# Shaping an antibody against D-alanyl carrier protein

The target was D-alanyl carrier protein from Bacillota: MEEKILAILEELCGDEVVREDLDINLTEEDLLDSLDYAELLTEIESAFGIVISPSEVAREDMDTPNKIIAQVKKRLTQ

The starting antibody Fv, numbered sequentially along each chain, was: VH: QVQLVQSGAEVKKPGASVKVSCKAFGYGSTLLLIHWVRQAPGQGLEWVGWIVSSTGNTNYAQKFQGRVTMTRDTSISTAYMELSRLRSDDTAVYYCARLEKGPGHAAIWGQGTMVTVSS VL: DIQMTQSPSSVSASVGDRVTIACRASESISSFLNWYQQRPGKAPQLLIYAASNLLSGVPSRFSGSGSGTDFTLTINSLQPEDFATYYCQQHKSSPYTFGGGTKLEIK

A model of the two together, with the target as the first chain:
């Protein structure tokens, strides 16, 4: 699960830093813009069968690799 | 337009330390992920490491482990690289850079800081 | 560490020529490959990111191709301002190693 999320993030952000610093703020570091974020949600649905609506979760709760992993993990255990 | 402005040239003796600064200026003047790259006279580019502005976390090339320290002060949009126990083969121009890919994202390099290590 | 092998190390060419510069990675870097131009006494400048994407403002005579381990930078119809040193850099895995550079000189 975590490896799939990190692979998606590495591809979208274009840098392996997302694997090296799981608390890197992807928005503040300008690594994940709003188009990338929309694609992230699509890739999560494709990989895990989970739909995360932008209106359902604040962007700030999805702005680091650790937060994204936590959101997906939470939904997989429900 | 963001610019990265580095501190001035330094002349050091072997065994000393040097601390180079890199300040971001202009619209959107956050540091972001800052890389440090050096170039010895007449030689190619060599990656030293990066610092993540949002966390302060660092990643150094193995050859610099134990001699390099990268820090930043986000309140003044400034990154620092300190290199200790200098030797003559550390003579180089040291660049800071924002190298991240992204739509509309421009790679930005500082002007470089010449560090000369001589006895 | 991923080794980046760049060839040729230098090339002499005339204005109007087509030049191709090669870069090979010691293991797959997918498309995490940048190309930089460096003029004498200046900082490097990004030309191409993600192997093939031209940075805004870079002339269309520059192009990049490749993925995995083998990459090329091509300059069609060289201009006087293109005489510089060119570097590839991988950013798939730290350390983010550079190629050794290709110096493009006027013939």
């Amino acid at each position: 699960m975590e490896e799939k999320i990190l692979a998606i993030l590495e591809e979208l952000c274009g840098d392996e830093v997302v694997r090296e610093d799981l608390d890197i703020n992807l928005t503040e570091e300008d690594l994940l813009d709003s188009l990338d974020y929309a694609e992230l949600l699509t890739e999560i649905e494709s990989a895990f069968g989970i739909v995360i609506s932008p209106s359902e979760v604040a962007r700030e709760d999805m702005d680091t690799p650790n937060k994204i992993i936590a959101q997906v993990k939470k939904r997989l255990t429900q | 337009q963001v610019q990265l402005v580095q501190s001035g040239a330094e002349v050091k003796k072997p065994g000393a330390s040097v601390k180079v600064s890199c300040k971001a200026f202009g619209y959107g003047s956050t540091l972001l992920l800052i890389h440090w790259v050096r170039q010895a006279p007449g030689q190619g580019l060599e990656w030293v490491g990066w610092i993540v502005s949002s966390t302060g976390n660092t990643n150094y090339a193995q050859k610099f482990q134990g001699r390099v320290t990268m820090t930043r002060d986000t309140s003044i949009s400034t990154a620092y690289m300190e290199l200790s126990r200098l030797r003559s083969d550390d003579t180089a121009v040291y660049y800071c850079a924002r190298l991240e890919k992204g739509p509309g994202h421009a790679a930005i390099w500082g002007q470089g800081t010449m560090v000369t290590v001589s006895s | 560490d991923i080794q980046m092998t760049q060839s040729p190390s230098s090339v002499s060419a005339s204005v109007g020529d087509r030049v191709t510069i090669a870069c090979r990675a010691s293991e797959s870097i997918s498309s995490f490959l940048n190309w930089y131009q460096q003029r004498p006494g200046k900082a490097p400048q990004l030309l191409i990111y993600a192997a093939s994407n031209l940075l805004s403002g870079v002339p269309s005579r520059f192009s990049g191709s490749g993925s995995g381990t083998d990459f090329t930078l091509t300059i069609n119809s060289l201009q006087p301002e293109d005489f510089a040193t060119y570097y590839c850099q991988q950013h798939k895995s730290s350390p983010y190693t550079f190629g050794g550079g290709t110096k493009l000189e006027i013939k």

All structures and binding outcomes here were computed, and none was measured.

## The heavy-chain loops and the target's acidic face

Round 1 changed heavy-chain L to R at position 32, W to S at 50 and T to H at 55, plus light-chain S to K at 94. The originals touched target E29/D30, V17/E20, D21/D23 and E16, respectively. With these replacements, the antibody was predicted to bind far more loosely. No reliable pose emerged to single out a cause, and the start remained the parent sequence.

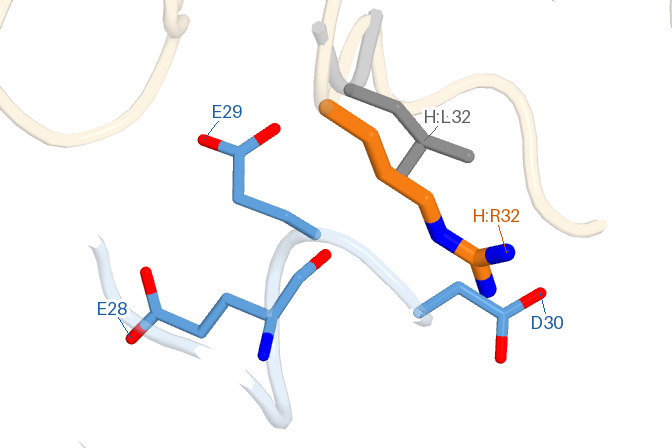
Heavy-chain L to R at position 32, overlaid on the parent pose near target E28, E29 and D30, with the old side chain gray, the new orange and the target blue. Here and below, any dashes link polar atoms that lie close in one sampled model; the text follows the consensus of the predictions, so the two can differ.

Round 2 changed heavy-chain L to N at position 33 and K to M at 101. The leucine had touched target V17 and E29, and the lysine had hydrogen-bonded to target L12's backbone. The pair was predicted to impair binding severely. The pose was uncertain, though losing hydrophobic contact with V17 may have contributed.

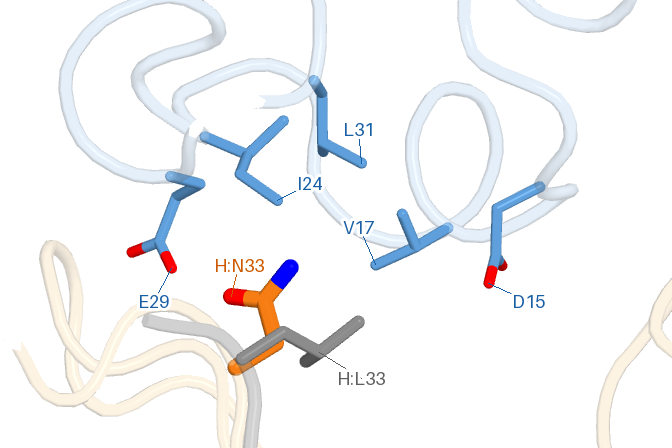
Heavy-chain L to N at position 33, overlaid on the parent pose near target V17 and E29.

## The light chain around target E10 and D15

Round 3 changed heavy-chain N to K at position 57, and light-chain F to H at 32, K to R at 92 and Y to R at 96. The originals contacted target D21, E10/G14, E10 and D15/E16, respectively. Predicted binding stayed about level, so the parent sequence stood. Light-chain R96 formed salt bridges with target D15 and E20, while heavy-chain K57 lost the hydrogen bond to D21, so gains and losses may have cancelled.

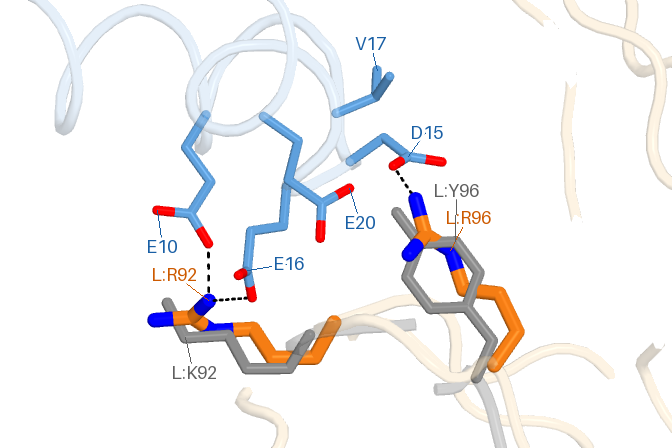
Light-chain Y to R at position 96 and K to R at 92, with target E10, D15 and E20.

Round 4 changed light-chain F to Y at position 32, which lay against target E10 and G14, and S to R at 93, which grazed E16. Once both were in, modelled binding was looser. Without a dependable pose, the reason stayed unclear.

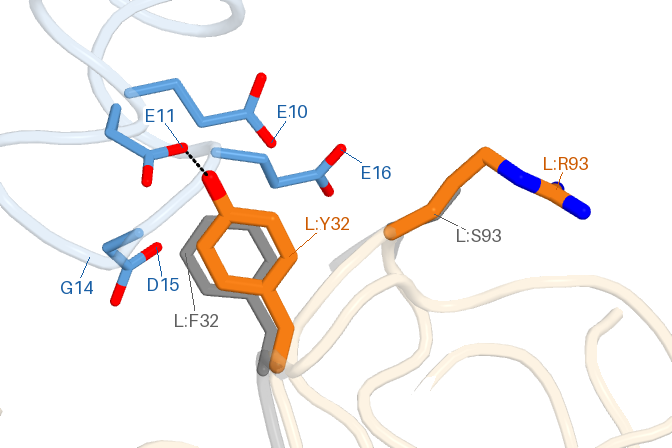
Light-chain F to Y at position 32 and S to R at 93, with target E10, G14 and E16.

## The heavy chain around target E29

Round 5 changed only heavy-chain S to M at position 54. The serine had hydrogen-bonded to target E29 and the backbone of N25. This replacement was expected to weaken binding greatly. No trustworthy pose resulted, but methionine is longer and has no hydroxyl, suggesting a snug polar site.

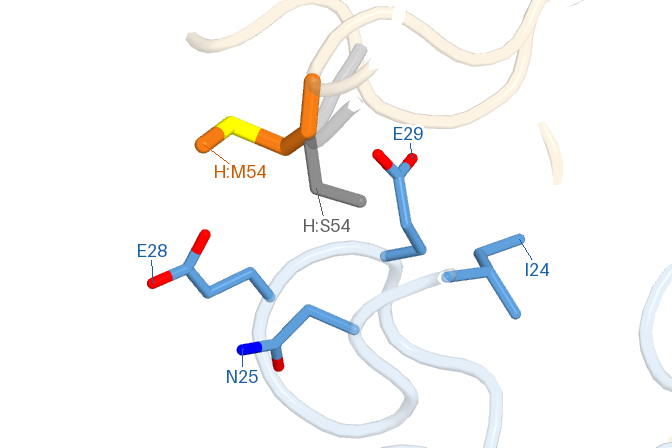
Heavy-chain S to M at position 54, with target N25 and E29.

Round 6 changed heavy-chain S to K at position 54 and T to K at 55, plus light-chain K to Y at 92 and S to Y at 93. The originals touched target N25/E29, D21/D23, E10 and, faintly, E16. Predicted binding fell steeply. The pose was unresolved, but lysines near acids apparently could not make up for what was removed.

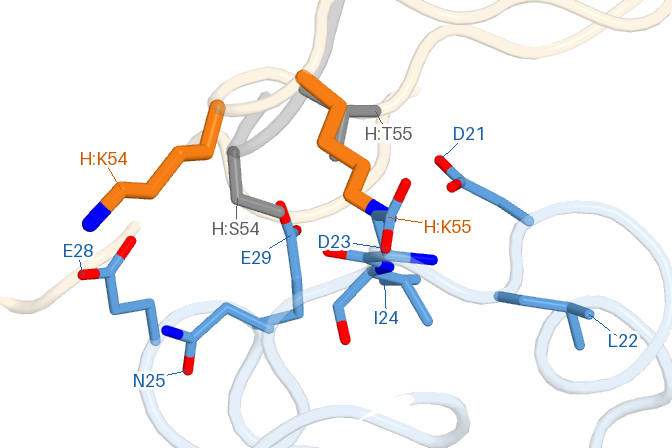
Heavy-chain S to K at position 54 and T to K at 55, overlaid on the parent pose near target D21, N25 and E29.

Round 7 changed heavy-chain L to K at position 32, where leucine rested against target E29 and D30. With lysine there, the antibody was predicted to bind more tightly, and this became the parent sequence. The lysine kept both contacts and added a salt bridge to D30. Its long carbon stem likely stood in for leucine while its tip supplied a complementary charge.

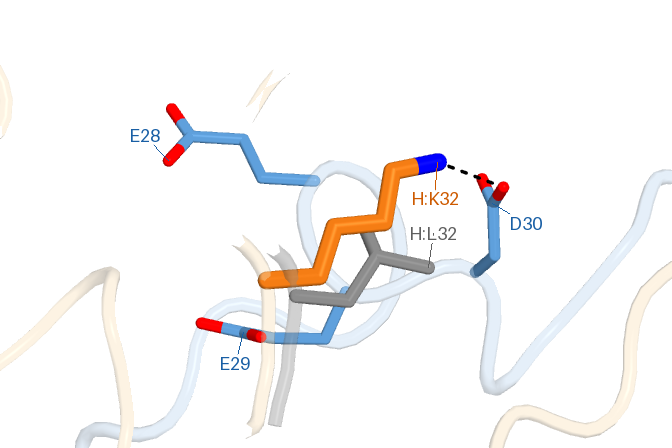
Heavy-chain L to K at position 32, with target E29 and D30.

Round 8 changed heavy-chain V to I at position 52, S to T at 54 and K to R at 101, plus light-chain K to R at 92. The originals contacted target D21/I24, N25/E29, L12/D36 and E10, respectively. Together the replacements were predicted to impair binding badly. The threonine kept serine's hydrogen bonds, but salt bridges to target D36 and E10 disappeared while one to D15 formed. Those losses, or crowding near E29, could have been responsible.

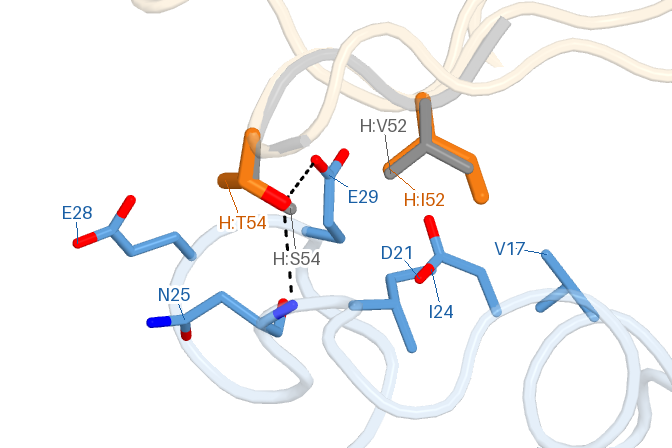
Heavy-chain S to T at position 54 and V to I at 52, with target I24, N25 and E29.

## The light-chain loops along target E10 to E16

Round 9 changed light-chain S to N at position 94, whose backbone hydrogen-bonded to target E16. The direction of predicted binding was downward. That bond survived and other light-chain residues gained packing, so the contacts did not explain the decline.

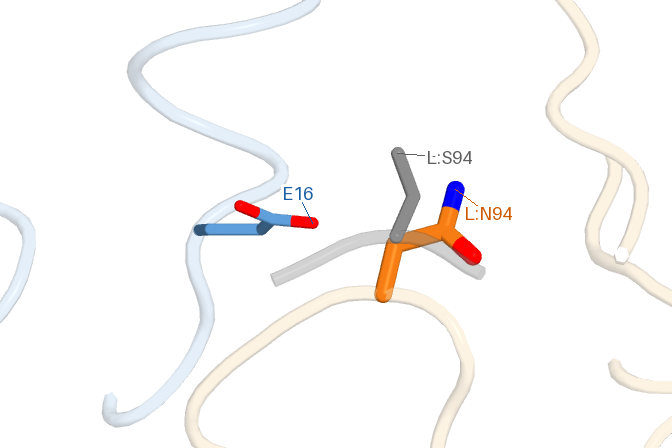
Light-chain S to N at position 94, with target E16.

Round 10 changed heavy-chain G to A at position 102, and light-chain H to Y at 91, S to V at 94 and Y to F at 96. The glycine had no stable contact, while the others hydrogen-bonded to target G14, E16 and D15, respectively. This variant was predicted to bind much more loosely. It had no convincing pose, but greasier side chains may have suited this acidic patch poorly.

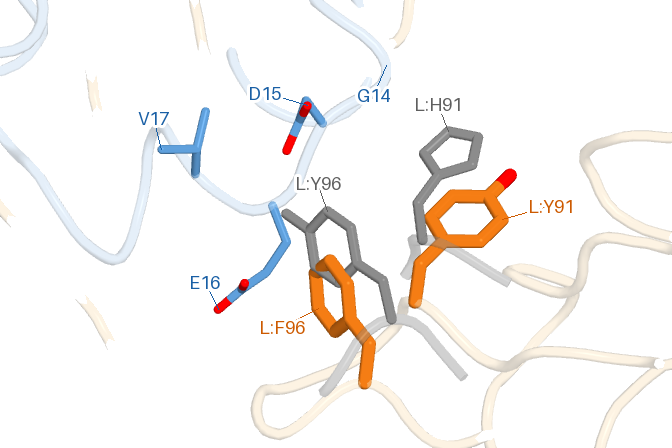
Light-chain Y to F at position 96 and H to Y at 91, with target G14, D15 and E16.

Round 11 changed light-chain F to R at position 32 and Y to K at 96. The two rings had touched target E10/G14 and D15/E16, respectively. The pair was predicted to improve binding and joined the parent sequence. The arginine formed salt bridges with target E10 and E11, and the lysine with D15 and E16, although light-chain K92 lost its bridge to E10. Better charge matching likely helped, but neither replacement was tested alone.

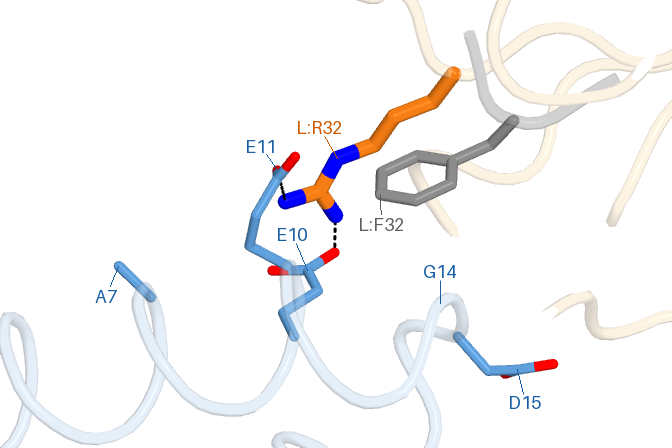
Light-chain F to R at position 32, with target E10 and E11.

Round 12 changed light-chain S to N at position 31, which had no lasting target contact. Predicted binding stayed roughly flat, and the variant was set aside. The asparagine only brushed target E11, presumably too lightly to matter.

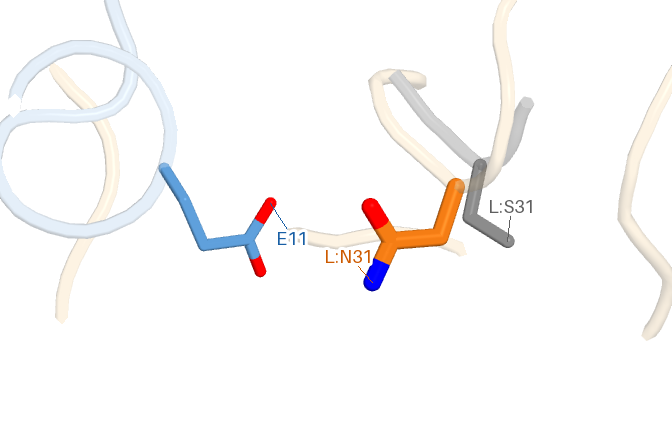
Light-chain S to N at position 31, with target E11.

## The third heavy-chain loop and the first light-chain loop

Round 13 changed heavy-chain L to N at position 99, P to H at 103 and A to L at 106, plus light-chain S to N at 31. None of the originals consistently touched the target. With all four in place, modelled binding was tighter, and they were carried forward. Of these, only heavy-chain N99 made a steady contact, hydrogen-bonding to target D15 as heavy-chain H35 let go of it. That bond or an altered loop shape may have helped.

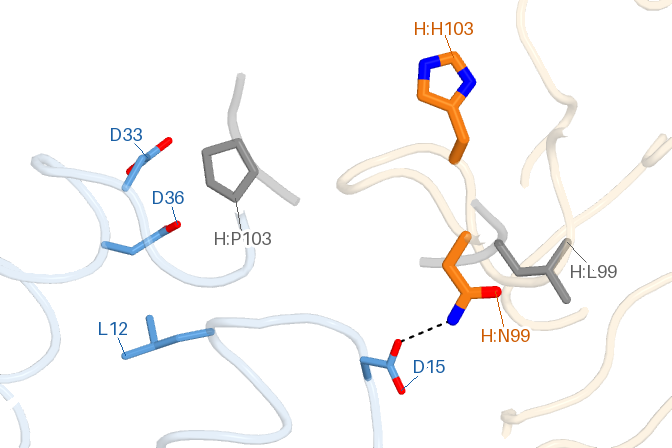
Heavy-chain L to N at position 99 and P to H at 103, with target L12, D15 and D33.

Round 14 changed heavy-chain H to N at position 105, which skimmed target D15 and E16. This made little difference to computed binding and was not kept. The loop gained bonds to target C13, D30 and D33 but lost those to L12 and D15, perhaps an even trade.

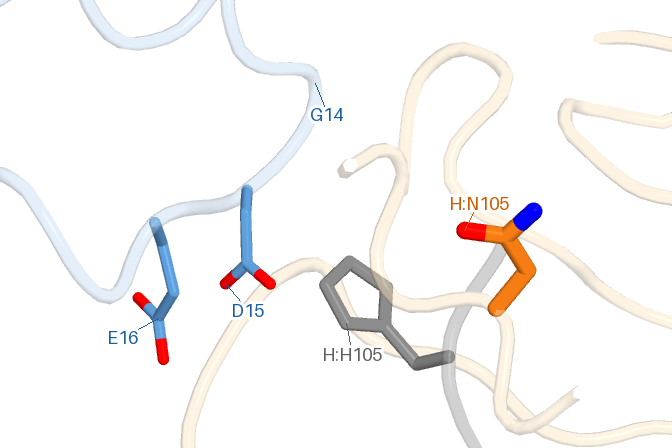
Heavy-chain H to N at position 105, with target D15 and E16.

Round 15 changed light-chain R to K at position 32, which formed a salt bridge with target E10. Predicted binding showed no clear movement, so arginine stayed. Lysine made the same bridge, suggesting that either positive group could serve.

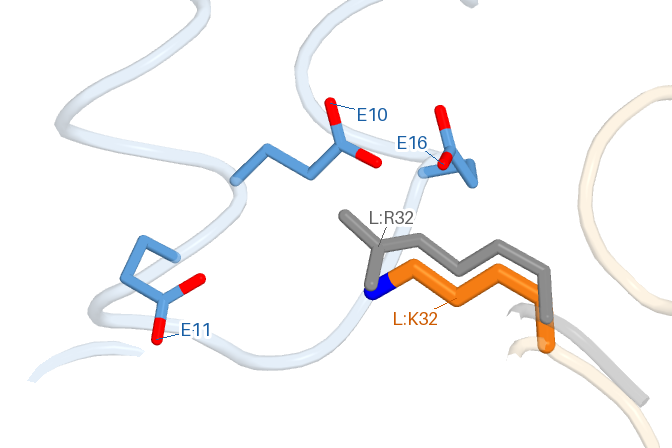
Light-chain R to K at position 32, with target E10 and E11.

## The second heavy-chain loop beside target N25

Round 16 changed heavy-chain S to R at position 54 and light-chain S to K at 94. These serines hydrogen-bonded to target N25/E29 and, by now, E20, respectively. With both replaced, the antibody was expected to bind far more loosely. The arginine reached target E28, but the pose shifted and hydrogen bonds to N25, E29 and E20 vanished, likely outweighing the new salt bridge.

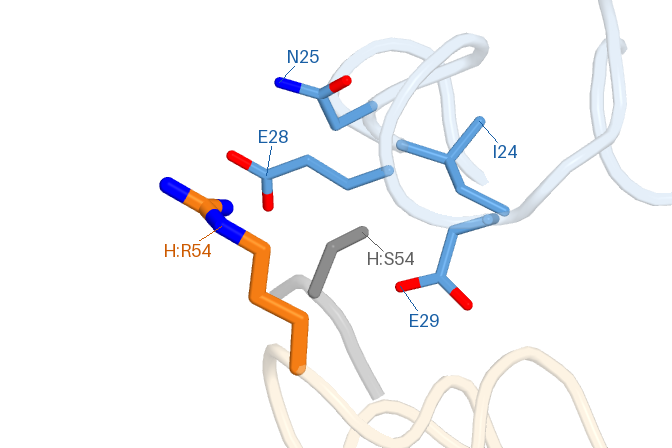
Heavy-chain S to R at position 54, with target N25, E28 and E29.

Round 17 changed heavy-chain S to N at position 53 and S to H at 54. Both serines bonded to target E29 through their backbones, and the second made further hydrogen bonds to N25 and E29. The pair was predicted to impair binding sharply. Those further bonds were lost, again suggesting that a larger residue could not fill serine's role at 54.

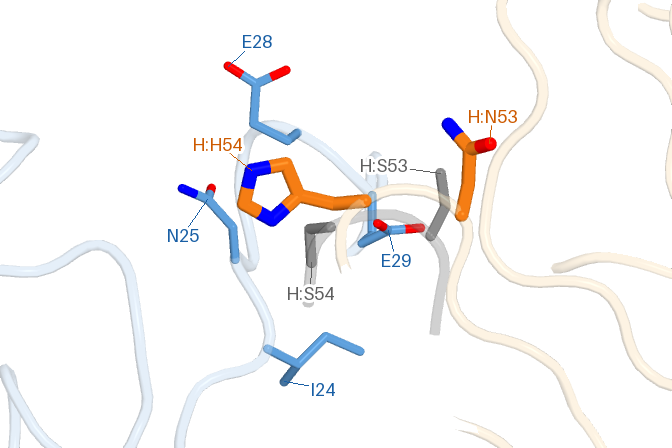
Heavy-chain S to H at position 54 and S to N at 53, with target N25 and E29.

## The whole interface

The best design came from round 13, with predicted binding far better than the start and a moderately confident interface. It carried heavy-chain K32, N99, H103 and L106, and light-chain N31, R32 and K96.

Its sequence was: VH: QVQLVQSGAEVKKPGASVKVSCKAFGYGSTLKLIHWVRQAPGQGLEWVGWIVSSTGNTNYAQKFQGRVTMTRDTSISTAYMELSRLRSDDTAVYYCARNEKGHGHLAIWGQGTMVTVSS VL: DIQMTQSPSSVSASVGDRVTIACRASESISNRLNWYQQRPGKAPQLLIYAASNLLSGVPSRFSGSGSGTDFTLTINSLQPEDFATYYCQQHKSSPKTFGGGTKLEIK

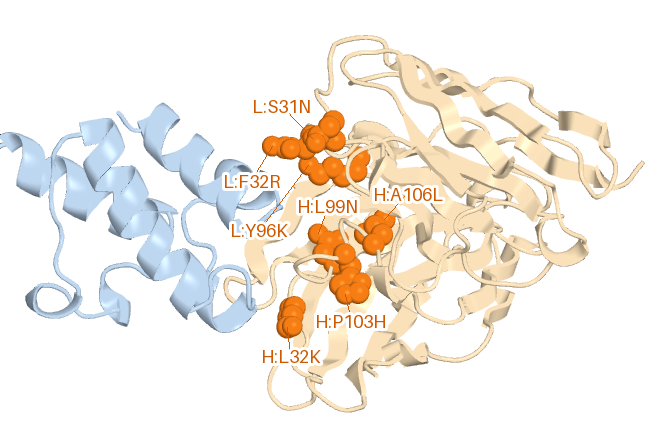
The final complex, with the target pale blue, the antibody pale orange and side chains that differ from the start as orange spheres.

The predictions favored long, positive side chains at particular sites on this acidic target: heavy-chain 32 facing D30 and, introduced together, light-chain 32 facing E10 and light-chain 96 facing E16 and E20. Around them, the best model retained hydrophobic heavy-chain L33, W50 and V52 over target V17 and I24. Polar heavy-chain T55 and N57 bonded to target D21, while heavy-chain N99 and K101 met target D15 and D36.

The predictions also favored small serines at heavy-chain 54 and light-chain 94. Every variant that enlarged either had weaker predicted binding, even when it added positive charge. They argued against bulk at those two sites, and against trading an existing hydrogen-bond network for one more salt bridge.